# Tuning an antibody Fv against a DUF6362 domain-containing protein from Pelagibius

Target: MIAHEPGPRCGRESSKAEFRTKLTIQHGYKLAEEAGRDQPSLKDAIWELLMEAADTLKRLPNRERGWLTATSRAHWPEVVRDFDTGGSRSRVVRLRRAPASAEAIDRMDEVLQWLVHAGGAKPQRDVGVLFGLACGLKVMSLKQRYGCGRRTVYDIRDRSLLRLCKWLSGDVGKRRY

Starting Fv: VH: EVQLVESGGGLVKPGGSLKLSCTASGFTFSSSGMSWVRQTPEKRLEWVAFIAFLDNNKYYPDTVKGRFTISRDNAENTLYLQMSSLKSEDTAIYYCARFGPHTFDYWGLGTTLTVSS VL: DIQMTQSPSSLSASLGGRVTITCKASQDIYEELAWYQHKPGKGPRLLIHYAINLHPGIPSRFSGSGSGRDYSFSISNLEPEDVATYYCLQDYSGWSFGAGTKLELK

In silico complex, binder last:
Amino acid sequence: MIAHEPGPRCGRESSKAEFRTKLTIQHGYKLAEEAGRDQPSLKDAIWELLMEAADTLKRLPNRERGWLTATSRAHWPEVVRDFDTGGSRSRVVRLRRAPASAEAIDRMDEVLQWLVHAGGAKPQRDVGVLFGLACGLKVMSLKQRYGCGRRTVYDIRDRSLLRLCKWLSGDVGKRRY
Amino acid sequence: EVQLVESGGGLVKPGGSLKLSCTASGFTFSSSGMSWVRQTPEKRLEWVAFIAFLDNNKYYPDTVKGRFTISRDNAENTLYLQMSSLKSEDTAIYYCARFGPHTFDYWGLGTTLTVSS
Amino acid sequence: DIQMTQSPSSLSASLGGRVTITCKASQDIYEELAWYQHKPGKGPRLLIHYAINLHPGIPSRFSGSGSGRDYSFSISNLEPEDVATYYCLQDYSGWSFGAGTKLELK
Repeated sequence: MIAHEPGPRCGRESSKAEFRTKLTIQHGYKLAEEAGRDQPSLKDAIWELLMEAADTLKRLPNRERGWLTATSRAHWPEVVRDFDTGGSRSRVVRLRRAPASAEAIDRMDEVLQWLVHAGGAKPQRDVGVLFGLACGLKVMSLKQRYGCGRRTVYDIRDRSLLRLCKWLSGDVGKRRY
Repeated sequence: EVQLVESGGGLVKPGGSLKLSCTASGFTFSSSGMSWVRQTPEKRLEWVAFIAFLDNNKYYPDTVKGRFTISRDNAENTLYLQMSSLKSEDTAIYYCARFGPHTFDYWGLGTTLTVSS
Repeated sequence: DIQMTQSPSSLSASLGGRVTITCKASQDIYEELAWYQHKPGKGPRLLIHYAINLHPGIPSRFSGSGSGRDYSFSISNLEPEDVATYYCLQDYSGWSFGAGTKLELK
């Protein structure tokens, strides 16, 4: 691919939303480097951000879930709610872990909203597979839950990540555009 | 409610330059990818340029690369297309389009560029 | 680049009838295909995204199908407002449109 050169900005400074998203993506690259990736791609950064978001979601106490407004959760794809609960059993064996920071919660909220752009023809399946893998669910569990017909679980994940790359930056994983 | 209004089309001689504008309303412009798409006299649609909201990354097909520059002014909710070294085959109706959650979901009415001697 | 071969170039059909338009991609595009309606003096109107999903507000008499390289678009119960040119768009890799299908009523 001929790399796309960012052009000079027209007008004033970047929007608040663009600035926040840039910081989130920078954090994703940092996570990918800490995970051992040399020169990580945008796809790698998004994947790490999704895993961080999944971890953050698990760390939220039930009381702190209320600080996310109903409006914030309404912006997440509905399938995310499959992963928002601690299950029917209480988490009596919950390991002591550091609470999620305010910054991690803000990143999680942003990243979960991105998932509306990750789905293709079967968006509930696509997003469910993508985020289910980020939550650590096994391949066979995801196939049973979402009925992955002619596509593998990893194929669905990779295409969903590329849709996010396209939405965020126009990058479709090819060298020429 | 979403509105995209193109302007700046006209008649230009080969080798000339022209800048198109598209004013947007009814959505958060600064958080949306934007594109120019043209319809040729043969009624074919051709993608011309795309600008992402992140870092203003810009993409072009080979047919216009080096001659056209897409840009945006988020303070004015305005998308631009600077065209130079114009050729007769650039004659078309130029549409401004928003890249929505899935694909291009809202388009303007277009502005006409004619490149003729 | 991905080429989209759209067939037919024109159609004539009766009110209340059904028509089908096809697009074939030069490679697998993994259902990353949209269908648009275009009338003179207006911008294109998104009908279907991801090959099969109706865009909000589009009547159910419009439908899409297909996978891999081969995609179809159908209009049932044709109405006078359906007179238009229809285009497919792939957005798997860059953006490429089919050549269009002009629909007329008999």

Residues are numbered sequentially along each chain, and those without a heavy-chain or light-chain label belong to the target. All structures and binding effects here come from computation rather than measurement.

The site is largely helical and rich in basic residues. The heavy chain meets E18, T21, K22, H117 and the stretch from K166 to G170. The light chain faces the G120–A121 loop, R151, R159, R163 and K166. Each candidate is compared with the parent sequence, meaning the best design so far.

## 1. Heavy-chain F53Y + light-chain Y50I

Heavy-chain F53 in CDR-H2 packs against E18, T21 and L168, while light-chain Y50 in CDR-L2 lies against G120, A121 and R163. Predicted affinity decreases sharply. The complex has no reliable placement, so neither the added hydroxyl nor the lost ring can be singled out.

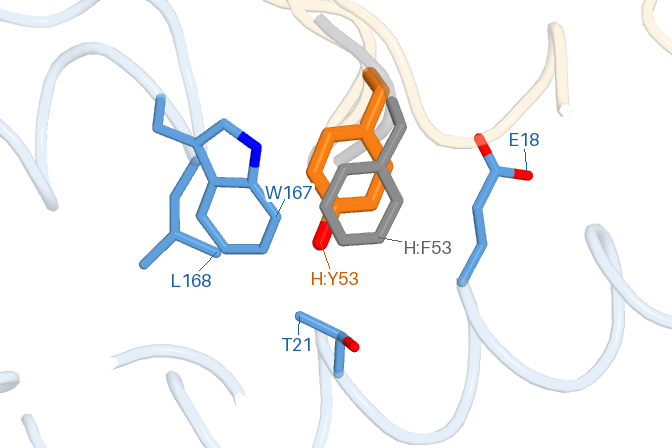
Heavy-chain F53Y near E18, T21, W167 and L168, with the old side chain gray, the new one orange and target residues blue. Each close-up shows one of several predicted models, with close polar atoms joined by dashes; the text follows the consensus of the predictions, so the two can differ.

## 2. Heavy-chain A52P

This CDR-H2 alanine rests on S169. The candidate is far inferior by the score, and its docking is uncertain. Proline removes an amide hydrogen and restricts the backbone, which may distort a loop lying close to the target.

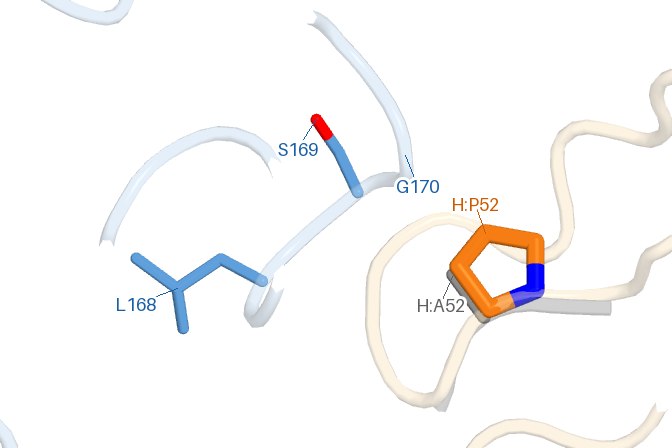
Heavy-chain A52P beside L168, S169 and G170.

## 3. Light-chain N53I + S93D

Light-chain N53 in CDR-L2 hydrogen-bonds to the A121 backbone, and light-chain S93 in CDR-L3 touches K174. Together the substitutions bring a large decrease in predicted affinity, with no dependable pose. Isoleucine's side chain cannot make that hydrogen bond, although the aspartate could also be responsible.

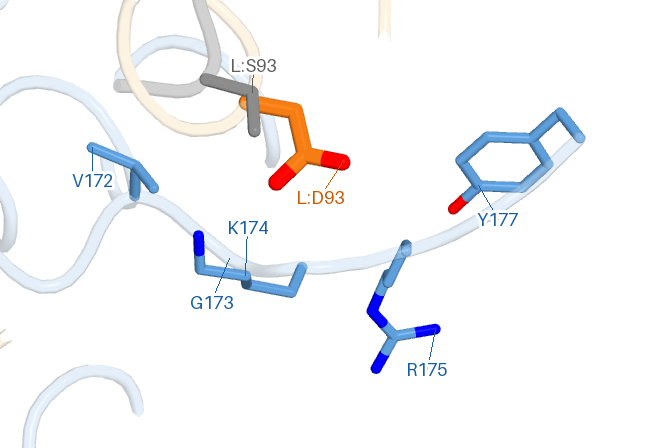
Light-chain S93D near V172, K174, R175 and Y177.

## 4. Heavy-chain F50Y + light-chain E32F

Heavy-chain F50 covers G170, and light-chain E32 in CDR-L1 forms a salt bridge with R163. By the score, this pair is much inferior, and the binding mode is unresolved. Removing an arginine's acidic partner is a plausible cost, but the tyrosine is not tested alone.

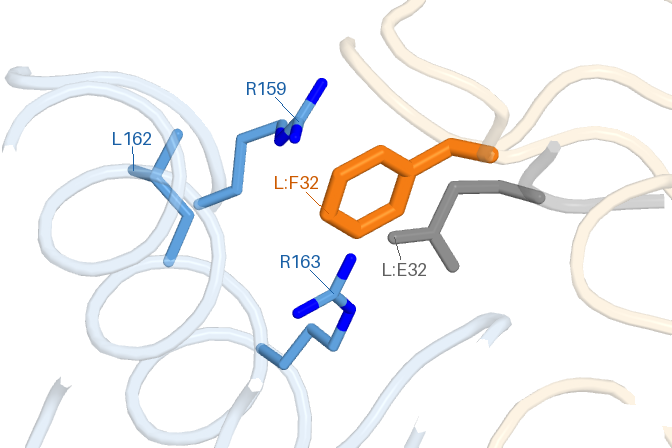
Light-chain E32F beside R159, L162 and R163.

## 5. Heavy-chain D55N + light-chain Y50D

Heavy-chain D55 makes a salt bridge with K22, and light-chain Y50 contacts G120, A121 and R163. Predicted affinity increases, and this candidate becomes the parent sequence.

The pose shifts. Heavy-chain N55 only grazes K22, and light-chain D50 keeps G120 and A121 but leaves R163. R151 gains a salt bridge from light-chain D28 and packing from light-chain Y30. A smaller, acidic residue may let the light chain settle against this basic surface, though either substitution could drive the gain.

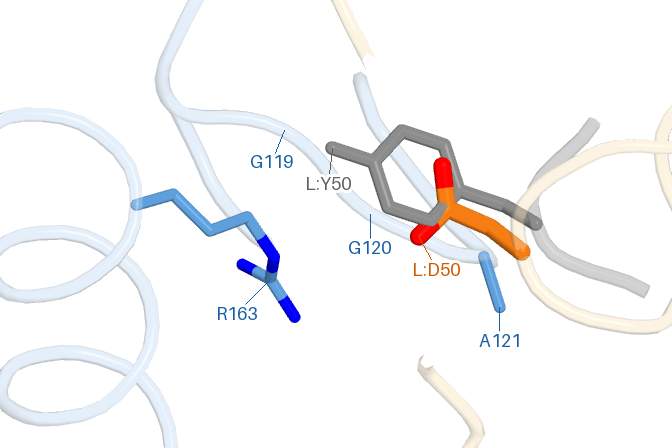
Light-chain Y50D near G119, G120, A121 and R163.

## 6. Heavy-chain H102D

In the parent sequence, this CDR-H3 histidine hydrogen-bonds to the G119 backbone. The substitution decreases predicted affinity. Aspartate scarcely reaches G119, and although light-chain W95 gains contact with K166, that apparently does not compensate for the lost bond.

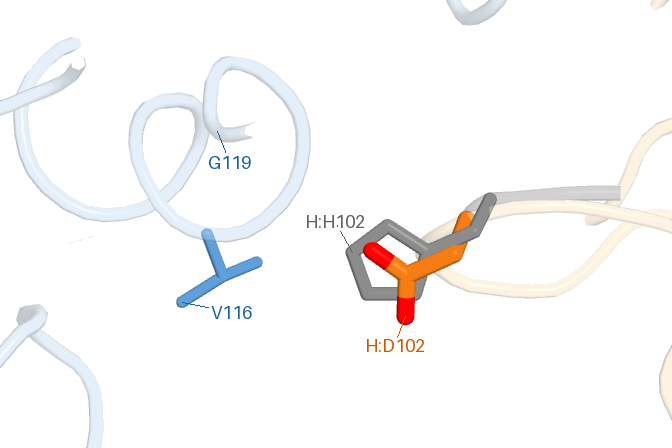
Heavy-chain H102D beside V116 and G119.

## 7. Heavy-chain P101A

Heavy-chain P101, also in CDR-H3, packs against H117. Alanine is superior by the score and is carried forward.

Its backbone now hydrogen-bonds to H117, probably helped by release of the proline's constraint. Heavy-chain F53 and F99 both pick up W167, while contacts between heavy-chain F53 and E18 and between light-chain D50 and A121 disappear.

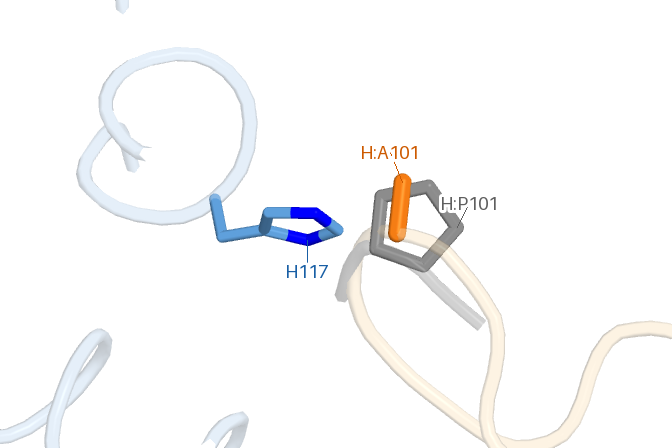
Heavy-chain P101A beside H117.

## 8. Heavy-chain F50L + light-chain N53S

Heavy-chain F50 sits on G170, and light-chain N53 now bonds to the backbones of both G120 and A121. Predicted affinity decreases for this candidate.

Leucine makes only marginal contact with G170, and serine has no stable partner. The W167 packing and the H117 hydrogen bond also go, despite new contacts at I25 and V172. Both replacements may simply be too small.

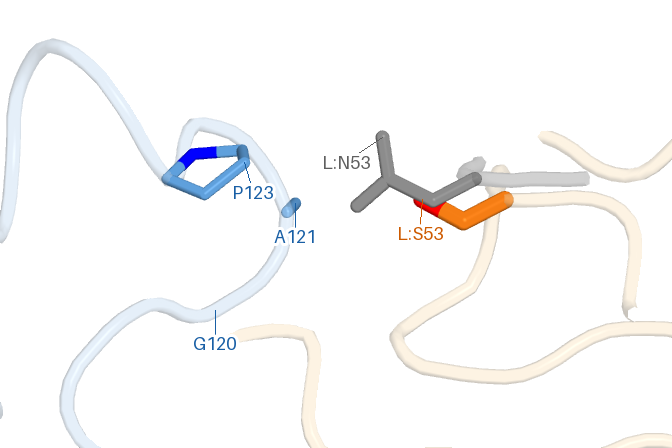
Light-chain N53S near G120, A121 and P123.

## 9. Heavy-chain L54V + H102Y

Heavy-chain L54 packs against K22 and L168 and shares a backbone hydrogen bond with L168, whereas heavy-chain H102 now just brushes V116 and G119. The combination is inferior by the score.

Valine trades K22 for I25 and loses the backbone bond, and heavy-chain N57 loses its bond to the S169 backbone. Tyrosine remains peripheral. Weaker CDR-H2 anchoring may explain the result, but it cannot be assigned to one substitution.

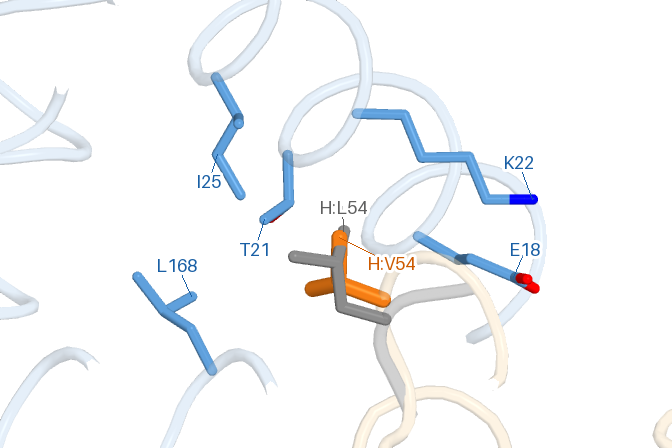
Heavy-chain L54V near T21, K22, I25 and L168.

## 10. Heavy-chain F53G + light-chain Y30K

Heavy-chain F53 lies on W167 and L168, and light-chain Y30 in CDR-L1 lies on R151 and R159. Predicted affinity decreases steeply, leaving no trustworthy model of the complex. Glycine strips away hydrophobic packing and lysine puts positive charge near two arginines, so either could be costly.

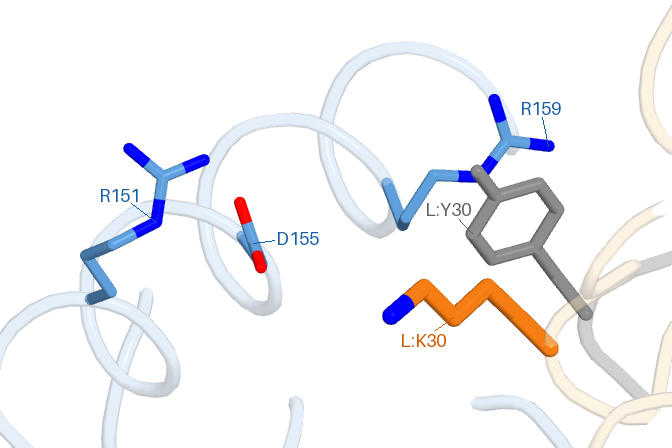
Light-chain Y30K near R151, D155 and R159.

## 11. Heavy-chain A101Q + light-chain G94H

Heavy-chain A101 bonds to H117 through its backbone, while light-chain G94 in CDR-L3 hardly touches K166. Here predicted affinity increases, and both substitutions enter the parent sequence.

Glutamine keeps the H117 bond, packs against V116 and H117, and hydrogen-bonds to the V116 backbone. Histidine bonds to the G170 backbone and packs on V172. Light-chain D50 also regains A121. Both larger polar residues seem to reach previously unused backbone groups, though their contributions cannot be separated.

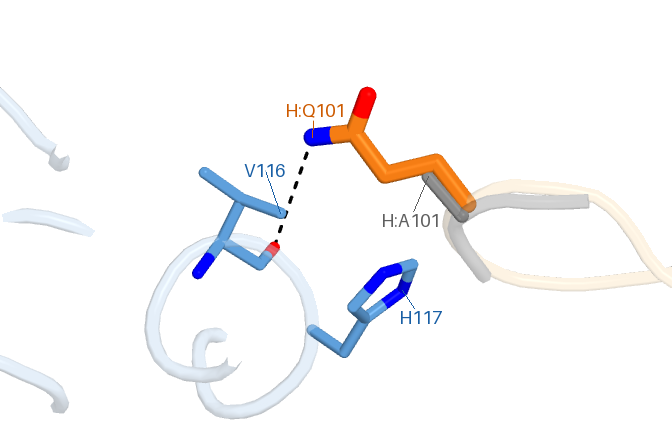
Heavy-chain A101Q beside V116 and H117.

## 12. Heavy-chain S31V + L54V

Heavy-chain S31 in CDR-H1 lightly touches A17, and heavy-chain L54 holds K22 and L168. Predicted affinity is essentially unchanged, so the parent sequence stays.

Heavy-chain V31 packs on A17 and E18. Heavy-chain V54 again swaps K22 for I25, but this time keeps the L168 backbone bond, which may be why it is tolerated. Polar contacts appear at E18, R150 and K166 as heavy-chain F99 leaves K166, for no net benefit.

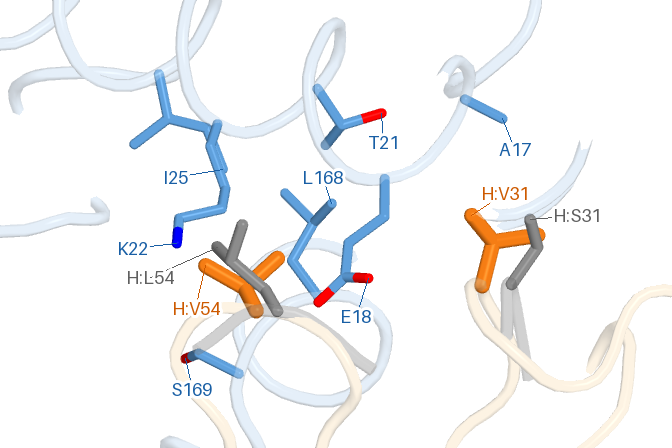
Heavy-chain S31V + L54V near A17, E18, K22, I25 and L168.

## 13. Heavy-chain F53M

The phenylalanine packs against W167 and L168. Methionine is about equal by the score and is not adopted. It keeps both contacts, suggesting that hydrophobic bulk matters more here than aromaticity.

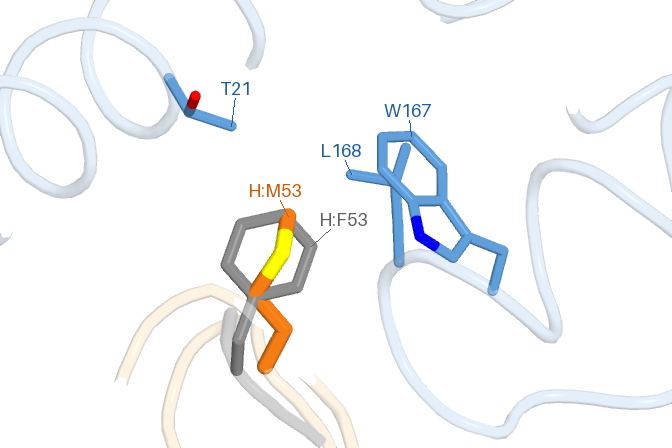
Heavy-chain F53M near T21, W167 and L168.

## 14. Light-chain E32Y + D91M

Light-chain E32 forms salt bridges with R159 and R163, and light-chain D91 in CDR-L3 bonds to K166 through its backbone. This candidate is inferior by the score.

The pose moves. Tyrosine bonds to the R159 backbone and packs on L162, R163 and K166, but methionine barely meets K166, and heavy-chain Q101 loses its V116 bond. The added packing probably cannot make up for removing two acids from a basic patch.

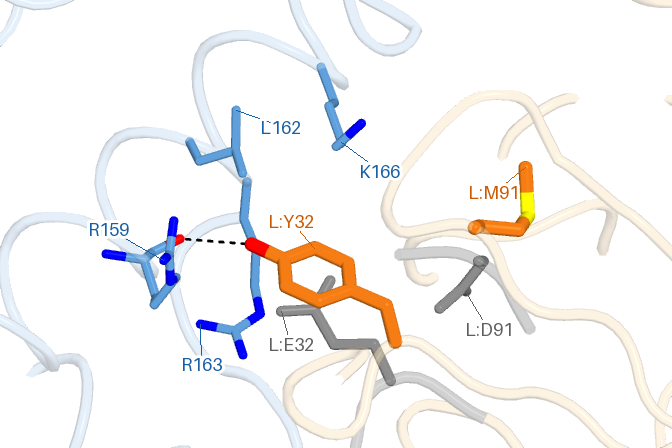
Light-chain E32Y + D91M near R159, L162, R163 and K166.

## 15. Heavy-chain S30Q + F53R

Heavy-chain S30 in CDR-H1 skims S15, while heavy-chain F53 covers W167 and L168. With these substitutions, predicted affinity decreases.

Glutamine stays at the margin, near S14 and S15. Arginine retains both neighbors, but packing is lost between heavy-chain Y59 and S169 and between heavy-chain Q101 and V116. A charge on this hydrophobic patch is the likelier cause, though it is not isolated.

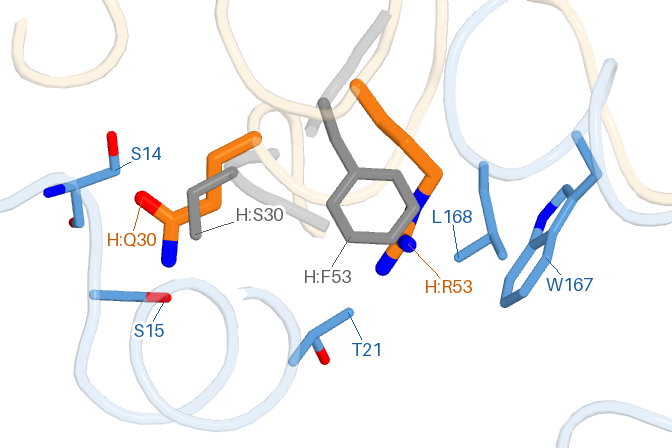
Heavy-chain S30Q + F53R near S14, S15, W167 and L168.

## 16. Light-chain Y92T

This CDR-L3 tyrosine leans on R159. Predicted affinity holds about level, and the parent sequence is retained. Threonine makes only glancing contacts with R159, K166 and V172, while heavy-chain F53 regains E18. The tyrosine ring appears dispensable.

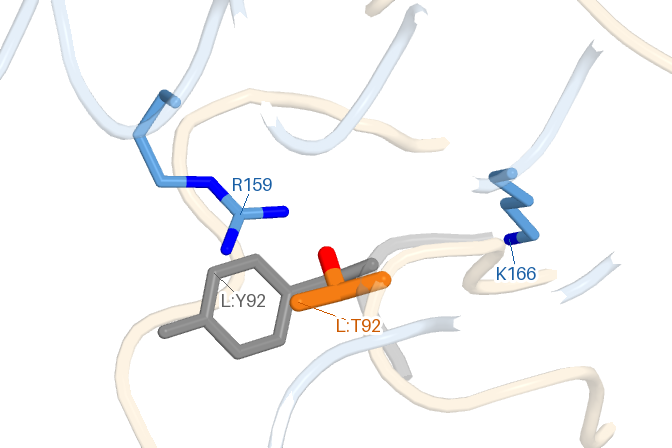
Light-chain Y92T near R159 and K166.

## The resulting design

Candidate 11 is the best overall, carrying heavy-chain D55N + P101Q and light-chain Y50D + G94H. It is far superior to the starting Fv by the score, and its interface is confidently modelled.

Final Fv: VH: EVQLVESGGGLVKPGGSLKLSCTASGFTFSSSGMSWVRQTPEKRLEWVAFIAFLNNNKYYPDTVKGRFTISRDNAENTLYLQMSSLKSEDTAIYYCARFGQHTFDYWGLGTTLTVSS VL: DIQMTQSPSSLSASLGGRVTITCKASQDIYEELAWYQHKPGKGPRLLIHDAINLHPGIPSRFSGSGSGRDYSFSISNLEPEDVATYYCLQDYSHWSFGAGTKLELK

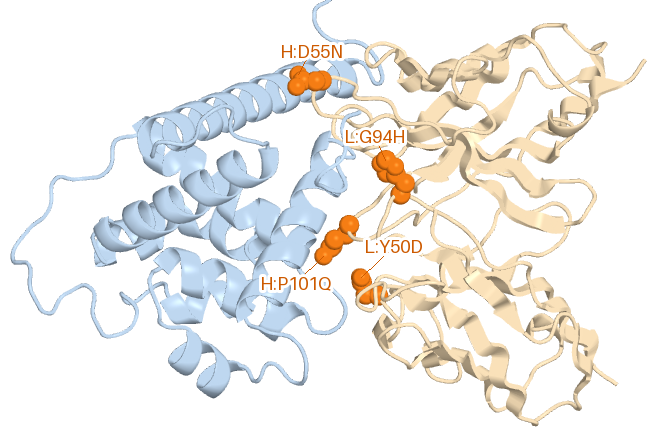
The final complex, with the target pale blue, the Fv pale orange and side chains that differ from the start as orange spheres.

## What this target wants

The predictions favor an acidic light-chain face. Light-chain D28, E31 and E32 pair with R150, R151, R159 and R163, and light-chain Y30 packs between R151 and R159. Light-chain D50 sits by G120 and A121, and light-chain D91 and W95 hold K166.

They also favor polar side chains long enough to reach the target's backbone: heavy-chain Q101 at V116, heavy-chain N57 and Y59 at S169, light-chain N53 at G120 and A121, and light-chain H94 at G170. Hydrophobic packing comes from phenylalanine or methionine at heavy-chain 53, with heavy-chain F99 also on W167, heavy-chain L54 on L168 and heavy-chain F50 on G170.

The clearest things to avoid, as modelled, are proline at heavy-chain 52 or 101 and aspartate at heavy-chain 102. Evidence from paired substitutions also argues against aromatics at light-chain 32, lysine at light-chain 30, replacing light-chain N53, and glycine, arginine or tyrosine at heavy-chain 53.